# Fitting an antibody to the surface of RidA

The surface this antibody covers on RidA, an enamine deaminase from Streptomyces, is built mostly from helices and their neighbouring loops. It offers aromatic rings, methionines and small nonpolar side chains, along with acidic residues and backbone groups available for hydrogen bonding.

Target sequence: MERTAVNPVTWSVEMGFNQGEVVSGHTRTLYISGQTAMNADGKPQHDGDMPAQLALSVGNLEAVLGEAGMSLAHLVRLNVYTTDVDLVFQHYGVLAARLGAAGVAPTTTMLGVTRLAIPGQMVELEGTAVA

Starting antibody Fv: VH: EVQLVESGGGLVQPGGSLRLSCAASEITFSVRTSRWVRQAPGKGLEWVSDIDWNGDINYADSVKGRFSISRDNSKNTMYLQMSDLRAEDTAVYYCAREDVGFTYFREVWGQGTTVTVSS VL: DIQMTQSPASLSASVGDRVTISCQASQDISSSLNWYQHKPGRAPKLLIFDASSLDTGVPSRFSGSGSGTHFTLTISSLQPEDIATYYCLQIGSDSSTFGGGTKVEIK

The two are predicted to dock like this:
Amino acid sequence: MERTAVNPVTWSVEMGFNQGEVVSGHTRTLYISGQTAMNADGKPQHDGDMPAQLALSVGNLEAVLGEAGMSLAHLVRLNVYTTDVDLVFQHYGVLAARLGAAGVAPTTTMLGVTRLAIPGQMVELEGTAVA
Amino acid sequence: EVQLVESGGGLVQPGGSLRLSCAASEITFSVRTSRWVRQAPGKGLEWVSDIDWNGDINYADSVKGRFSISRDNSKNTMYLQMSDLRAEDTAVYYCAREDVGFTYFREVWGQGTTVTVSS
Amino acid sequence: DIQMTQSPASLSASVGDRVTISCQASQDISSSLNWYQHKPGRAPKLLIFDASSLDTGVPSRFSGSGSGTHFTLTISSLQPEDIATYYCLQIGSDSSTFGGGTKVEIK
């Protein structure tokens, strides 16, 4: 498997992401449903606590990856949906440090939304991984 | 690696002024927050002021109206203008900078510069 | 302003001991709390940010927990190089506040 960064402009590289990425020679693709701060019983956690919601959402993303025999290092695409973009940016280090420790820079989109499907949840992570 | 160097400390009389500088070794677009923190002799750390990437500024109550934080992005330098200095402002002043990107988080501190307010 | 009460003010422990340091906030600060290590003659060093996230390069024997008003820093097996003063920092939208510090020494 080969991953090739595509950057017709380079300003995003300083911020830690590529404009695009070509993936070739992979044999498995994992599409990951949106992950929020839900516990194992399907109960929302950490109402009003963005850093705790980010931490659990990343943990739930990692759990899905692990069950498929993958890790954050296999992540090629990440979407971040939030009800409060400024608040996510204030605490984004929670997610950014995990990605940096895994040595991965998925192509990323962050969007503000009116609300998430589960009341009290303020951030949702959707990923795509390849192996 | 980003390095921060403070300068501008020294001995000053009560009521006097000093300007501290915090120069960074490289410019980045990812700077979230720049901070001044001080430690008076025999005391703990005290937050003094910060400025974020949007330009929002906050001050500790102890320095409001006397200190002014600013930055010059073209020189990759943050400043603390101190006026009406008092004996209780005697401290080592540290600068710190939080850099956050999509795949990294870094917090960097300088080694400090000493301000002594004495007759 | 939010007040941060840090305890204990000092402690002595043996190499290999588990050490726990607490910070109490005067009001709910969700998880917006950092932990710092400060050694004499050196700059402060970030250990934990946002209550439980370990900074890059910090040994795994350090961990943070808590939310709301009560937070802890734990050193699972104290090492000689961990002699330092430890501070919590509450980071707020209008102001930030350090705890009073905890001096850790080796017996």
């Amino acid at each position: 498997m080969e991953r090739t960064a595509v950057n017709p402009v380079t300003w995003s590289v300083e911020m830690g992401f590529n404009q695009g990425e070509v993936v070739s020679g992979h044999t498995r693709t994992l599409y990951i449903s949106g992950q929020t701060a839900m516990n194992a019983d399907g109960k929302p956690q950490h109402d009003g606590d963005m850093p705790a919601q980010l931490a659990l959402s990343v943990g739930n993303l990692e759990a899905v990856l692990g069950e498929a025999g993958m890790s954050l290092a296999h992540l090629v695409r990440l979407n971040v949906y939030t009800t409060d973009v400024d608040l996510v940016f204030q605490h984004y280090g929670v997610l950014a440090a995990r990605l940096g420790a895994a040595g991965v820079a998925p192509t990323t989109t962050m969007l503000g939304v009116t609300r998430l499907a589960i009341p009290g949840q303020m951030v949702e992570l959707e990923g795509t991984a390849v192996a | 690696e980003v390095q921060l160097v403070e300068s501008g400390g020294g001995l000053v009389q009560p009521g006097g002024s000093l300007r501290l500088s915090c120069a960074a070794s490289e410019i980045t677009f990812s700077v979230r927050t720049s901070r001044w923190v001080r430690q008076a002799p025999g005391k703990g750390l005290e937050w003094v002021s910060d400025i974020d990437w949007n330009g929002d500024i906050n001050y500790a109550d102890s320095v409001k109206g006397r200190f002014s934080i600013s930055r010059d992005n073209s020189k990759n330098t943050m400043y603390l203008q101190m006026s009406d200095l008092r004996a209780e402002d005697t401290a080592v002043y540290y600068c710190a900078r939080e850099d956050v990107g999509f795949t990294y988080f870094r917090e960097v501190w300088g080694q400090g510069t000493t301000v002594t307010v004495s007759s | 302003d939010i007040q941060m009460t840090q305890s204990p003010a000092s402690l002595s422990a043996s190499v290999g001991d588990r050490v726990t340091i607490s910070c109490q906030a005067s009001q709910d600060i969700s998880s917006s709390l950092n932990w710092y290590q400060h050694k004499p003659g050196r700059a402060p060093k970030l250990l934990i940010f946002d209550a439980s996230s370990l900074d890059t390069g910090v040994p795994s024997r350090f961990s943070g927990s808590g939310s709301g008003t009560h937070f802890t820093l734990t050193i699972s097996s104290l090492q000689p190089e961990d002699i330092a003063t430890y501070y919590c920092l509450q980071i707020g939208s209008d102001s930030s506040t350090f705890g009073g510090g905890t001096k850790v020494e080796i017996k």

All structures and binding effects described here are computed, not measured. Binder residues are marked VH (heavy chain) or VL (light chain), and numbering runs sequentially along each chain instead of following an antibody scheme. Each round modifies the working design, meaning the best so far, and is judged against it.

## Round 1: VH V100->N

Q: Does VH V100->N affect binding?

A: It seems to: predicted binding weakens sharply. In CDR-H3, the valine rests against the ring of target Y92. With asparagine, the complex cannot be modelled reliably, perhaps because a polar amide is a poor substitute in this nonpolar contact. Valine stays.

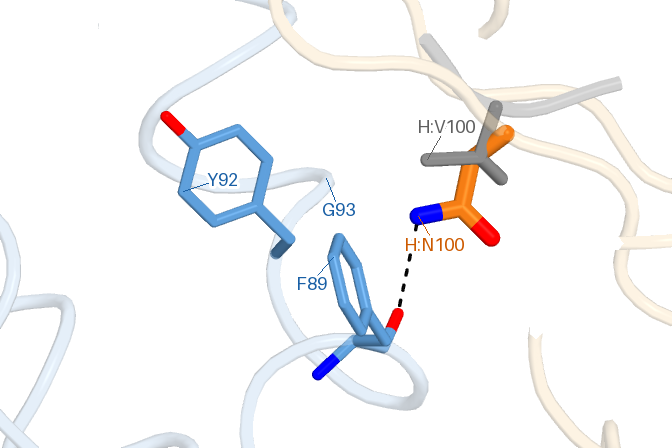
VH V100->N near target F89, Y92 and G93, with the old side chain gray, the new one orange and target residues blue. The close-ups each come from a single predicted structure, whose polar contacts are dashed; a bond that most other predictions lack is treated as absent in the text.

## Round 2: VH Y104->S + VL S53->G

Q: Should VH Y104->S + VL S53->G go into the working design?

A: No; the pair is predicted to undermine binding severely. VH Y104, in CDR-H3, hydrogen-bonds to the backbone of target E14 and lies against target M15 and G16. VL S53, in CDR-L2, only grazes target V94. The variant has no dependable placement on RidA. Losing the tyrosine's ring and reach seems the likelier cause, though neither substitution is tested alone.

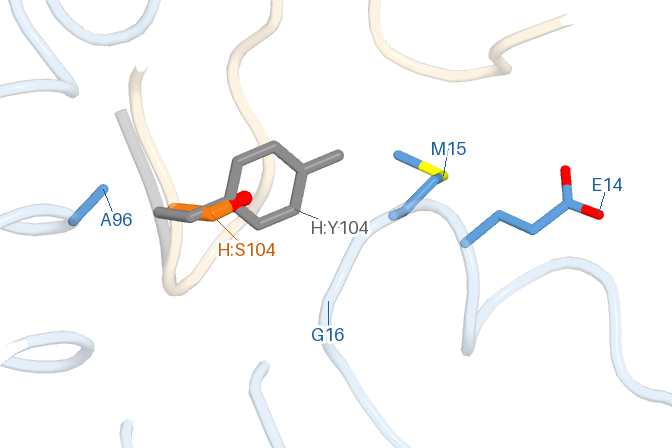
VH Y104->S beside target E14, M15 and G16.

## Round 3: VL D50->Y

Q: Is the VL D50->Y variant worse at binding than the working design?

A: Yes, it is predicted to be far worse. This CDR-L2 aspartate hydrogen-bonds to target H91 and sits against target P51 and V94. No trustworthy complex emerges with tyrosine, whose bulk may crowd the site and disrupt that bond. Aspartate stays.

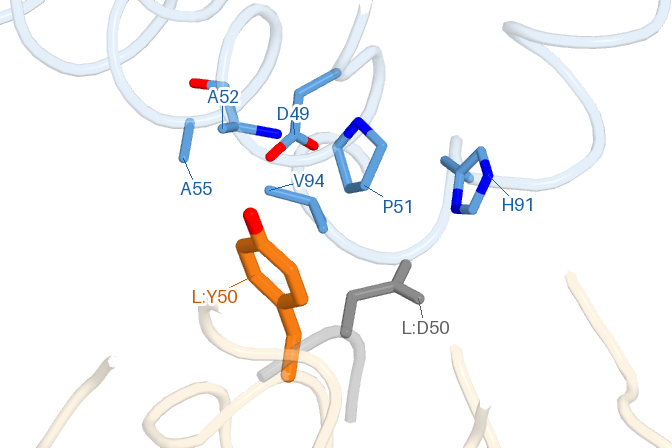
VL D50->Y among target P51, H91 and V94.

## Round 4: VH T103->W

Q: Might VH T103->W make this a weaker binder?

A: Yes, much weaker in the prediction. The CDR-H3 threonine hydrogen-bonds to the backbone of target G16 and touches target L99 and A105. Tryptophan leaves the binding arrangement uncertain, plausibly because it is too large for this spot. It is dropped.

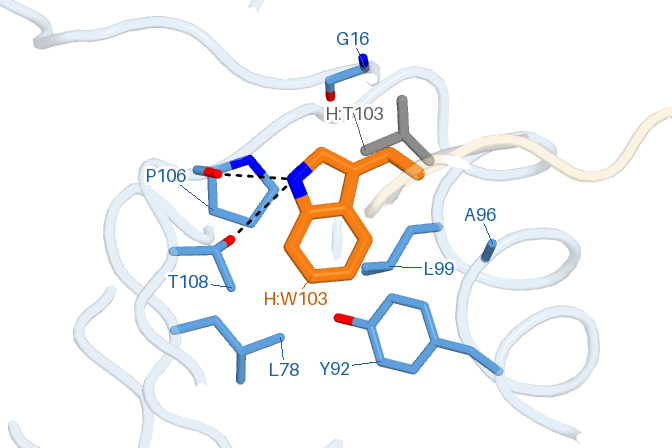
VH T103->W near target G16, Y92, A96 and L99.

## Round 5: VL F49->G

Q: Good or bad for binding: VL F49->G?

A: Bad, by a wide computed margin. Although it is a framework residue, VL F49 covers target G93, V94 and A97 on a helix face. Glycine has no side chain to cover these small residues, which may explain why no convincing complex is found. Phenylalanine stays.

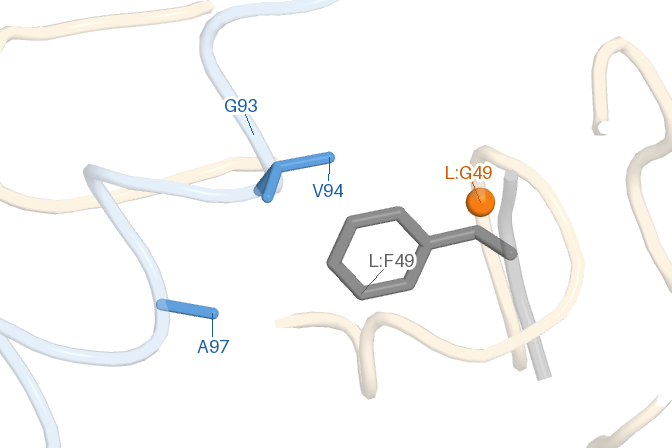
VL F49->G beside target G93, V94 and A97.

## Round 6: VL S30->N + VL D50->N

Q: Does VL S30->N + VL D50->N change how well the antibody binds?

A: It seems to: modelled binding falls steeply, and the pair is discarded. VL S30, in CDR-L1, touches target D49, while VL D50 bonds to target H91. The variant's contacts are too uncertain to read. Asparagine keeps aspartate's size but removes its charge, so charge may matter at VL 50, although either substitution could be responsible.

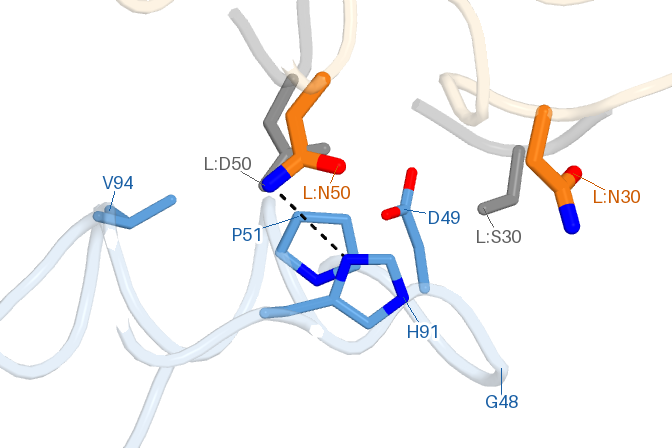
VL S30->N + VL D50->N with target G48, D49, P51, H91 and V94.

## Round 7: VH T103->E

Q: Should VH T103->E be carried forward?

A: No; it is expected to weaken binding greatly. Glutamate replaces the threonine that bonds to target G16, and no reliable structure results. A longer, charged side chain may be costly to bury beside target L99 and A105.

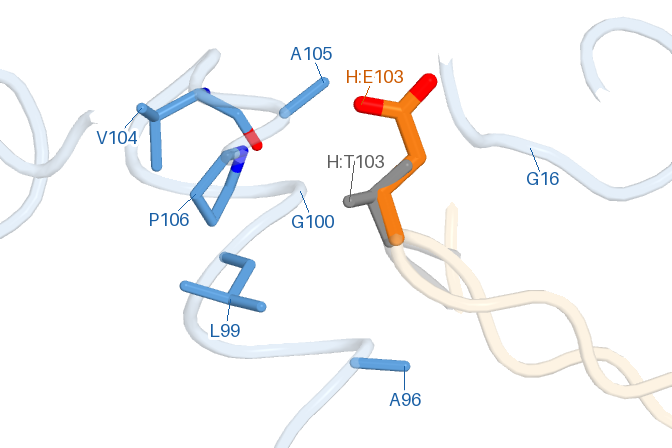
VH T103->E near target G16, L99 and A105.

## Round 8: VH F29->S

Q: Does the VH F29->S variant bind worse than the working design?

A: No, it is predicted to bind better, and it becomes the working design. The CDR-H1 phenylalanine has no consistent contact with RidA, and serine merely brushes target E14. So faint a contact does not explain the gain.

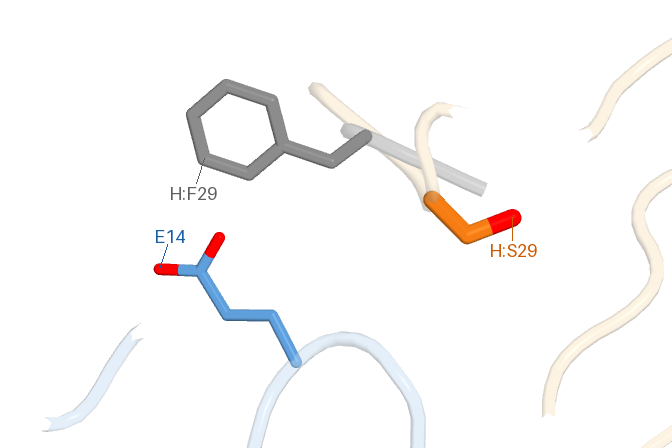
VH F29->S with target E14.

## Round 9: VH T103->N

Q: Would VH T103->N make the antibody a weaker binder?

A: Not weaker; predicted to be much stronger, in fact, and it is kept. Asparagine preserves the backbone-to-backbone hydrogen bond with target G100 that threonine makes in the working design, and still touches target L99. It trades the bond to target G16 for one to the backbone of target V104, now leaning on G16 and giving up target A105. VH F102 also gains contact with target M110.

Considering tryptophan and glutamate too, the site appears to suit a compact, neutral side chain that can bond to backbone.

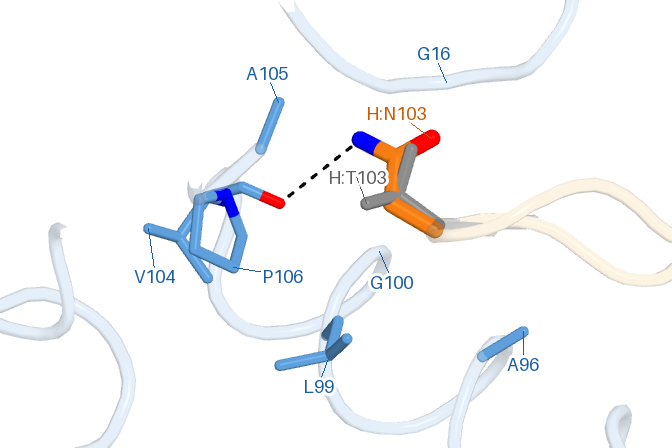
VH T103->N among target G16, L99, G100 and V104.

## Round 10: VL S31->R

Q: Good or bad for binding: VL S31->R?

A: Bad, with a large predicted loss. This CDR-L1 serine hydrogen-bonds to target D49 through both backbone and side chain, and rests on target P51. Arginine only skims target A52. Contacts also vanish between VL S30 and target D49, VL D50 and target P51, and VH W53 and target Q90. A positive charge near aspartate sounds attractive, but arginine is probably too long for this close fit. Serine stays.

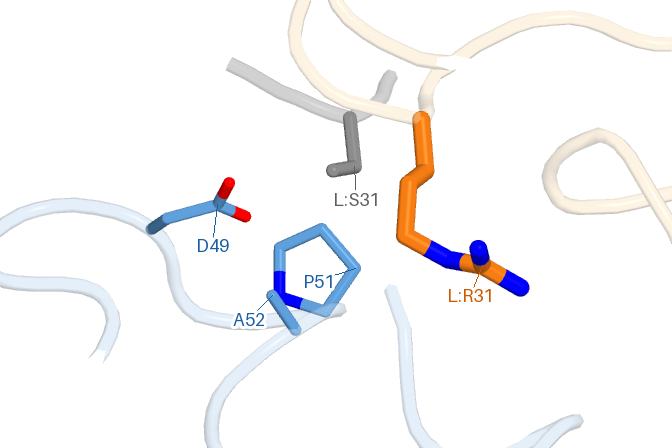
VL S31->R beside target D49, P51 and A52.

## Round 11: VH G101->D

Q: Does VH G101->D have an effect on binding?

A: It seems to: computed binding is far weaker, so glycine stays. This CDR-H3 glycine lightly touches target M15, Y92 and A96. Aspartate presses against target M15 and G16, while VH N103 gains target A105 and VL F49 gains target A97. However, VH V31, V100 and F102 lose target F89, Y92 and M110, respectively. Adding a side chain may shift the loop away from more valuable nonpolar contacts.

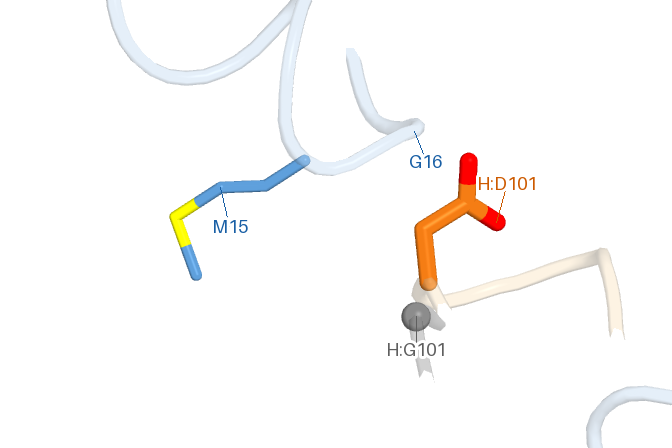
VH G101->D beside target M15 and G16.

## Round 12: VH V31->F + VL S30->Y

Q: Should VH V31->F + VL S30->Y join the working design?

A: Yes; the pair is predicted to boost binding, and both are kept. In CDR-H1, phenylalanine retains valine's contact with target F89 and adds target M15. In CDR-L1, tyrosine retains serine's contact with target D49 and adds target G48. VH S29 also settles against target M15. The larger rings plausibly cover more surface, but their separate contributions are unknown.

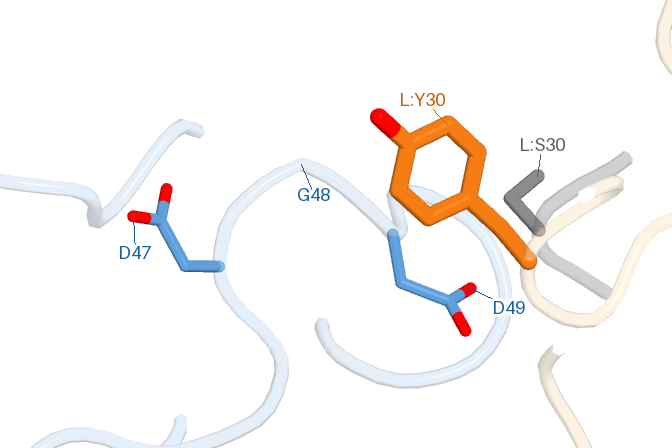
VL S30->Y beside target D47, G48 and D49.

## Round 13: VH W53->Y

Q: Is the VH W53->Y variant a worse binder than the working design?

A: No, it is predicted to be about equivalent, and tryptophan stays. This CDR-H2 residue lies against target D86 and F89. Tyrosine keeps the F89 contact and hydrogen-bonds to D86, but VH N54 loses its own bond to D86, and VH S29 loses target M15. Gains and losses may cancel.

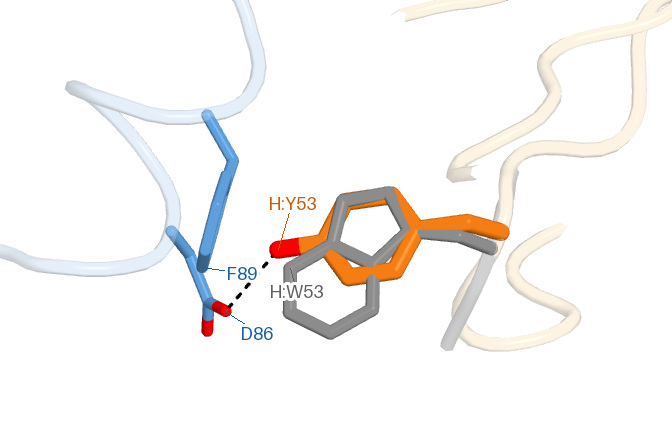
VH W53->Y with target D86 and F89.

## Round 14: VH N54->Y + VH G101->V

Q: Might VH N54->Y + VH G101->V give a weaker binder?

A: Yes, predicted binding is weaker, and neither is kept. In CDR-H2, tyrosine hydrogen-bonds to target D86 as asparagine does, and also rests against it. Valine, replacing the lightly engaged glycine, meets target M15 and G16, and VH N103 gains target A105.

Meanwhile, VH Y104 loses its bond to target E14, VH S29 loses target M15, and VH W53 loses target D86. The resemblance to round 11 suggests that VH 101 prefers glycine, though the tyrosine may share responsibility.

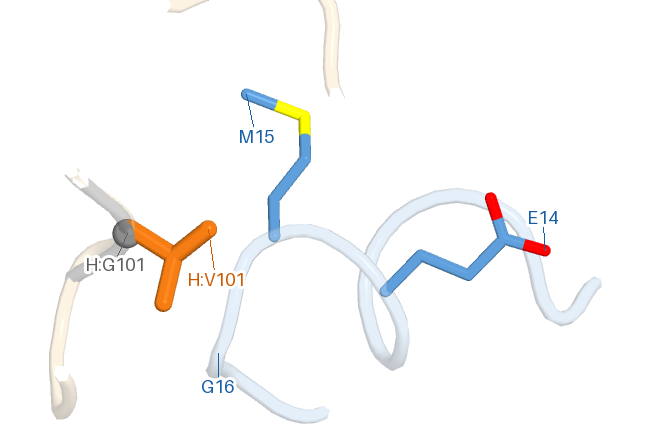
VH G101->V beside target E14, M15 and G16.

## What this surface wants

The best design comes from round 12 and is predicted to bind far better than the start. It carries VH F29->S + VH V31->F + VH T103->N + VL S30->Y.

Final sequences: VH: EVQLVESGGGLVQPGGSLRLSCAASEITSSFRTSRWVRQAPGKGLEWVSDIDWNGDINYADSVKGRFSISRDNSKNTMYLQMSDLRAEDTAVYYCAREDVGFNYFREVWGQGTTVTVSS VL: DIQMTQSPASLSASVGDRVTISCQASQDIYSSLNWYQHKPGRAPKLLIFDASSLDTGVPSRFSGSGSGTHFTLTISSLQPEDIATYYCLQIGSDSSTFGGGTKVEIK

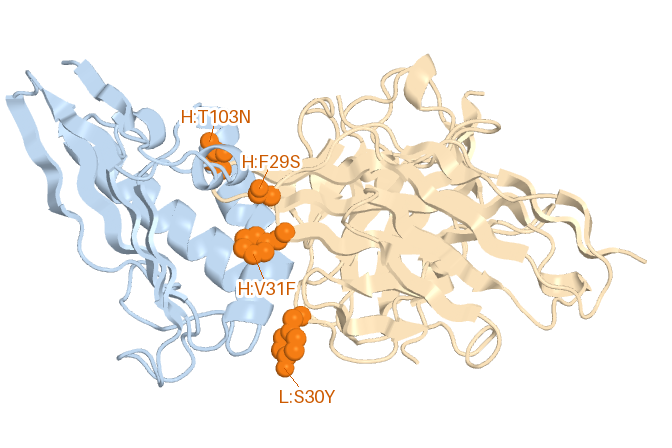
The final complex, with RidA pale blue, the antibody pale orange and side chains that differ from the start as orange spheres.

In CDR-H3, the predictions favor nonpolar VH V100 against target Y92, glycine at VH 101, and a compact, neutral hydrogen-bonding residue at VH 103, where asparagine is the best tried. VH F102, never varied, bonds to target M15's backbone and nestles among target F17, F89, Y92, T108 and M110. VH Y104 reaches target E14's backbone.

In the light chain, they favor small, polar VL S31 at target D49, aromatic VL F49 over target G93 and V94, and acidic VL D50 beside target H91. Aromatic rings at VH 31 and VL 30 are favored as a pair, and VH 53 accepts tryptophan or tyrosine.

They argue against bulk or negative charge at VH 101 and 103, large replacements at VL 31 and 50, and stripping away the nonpolar contacts at VH 100 and VL 49.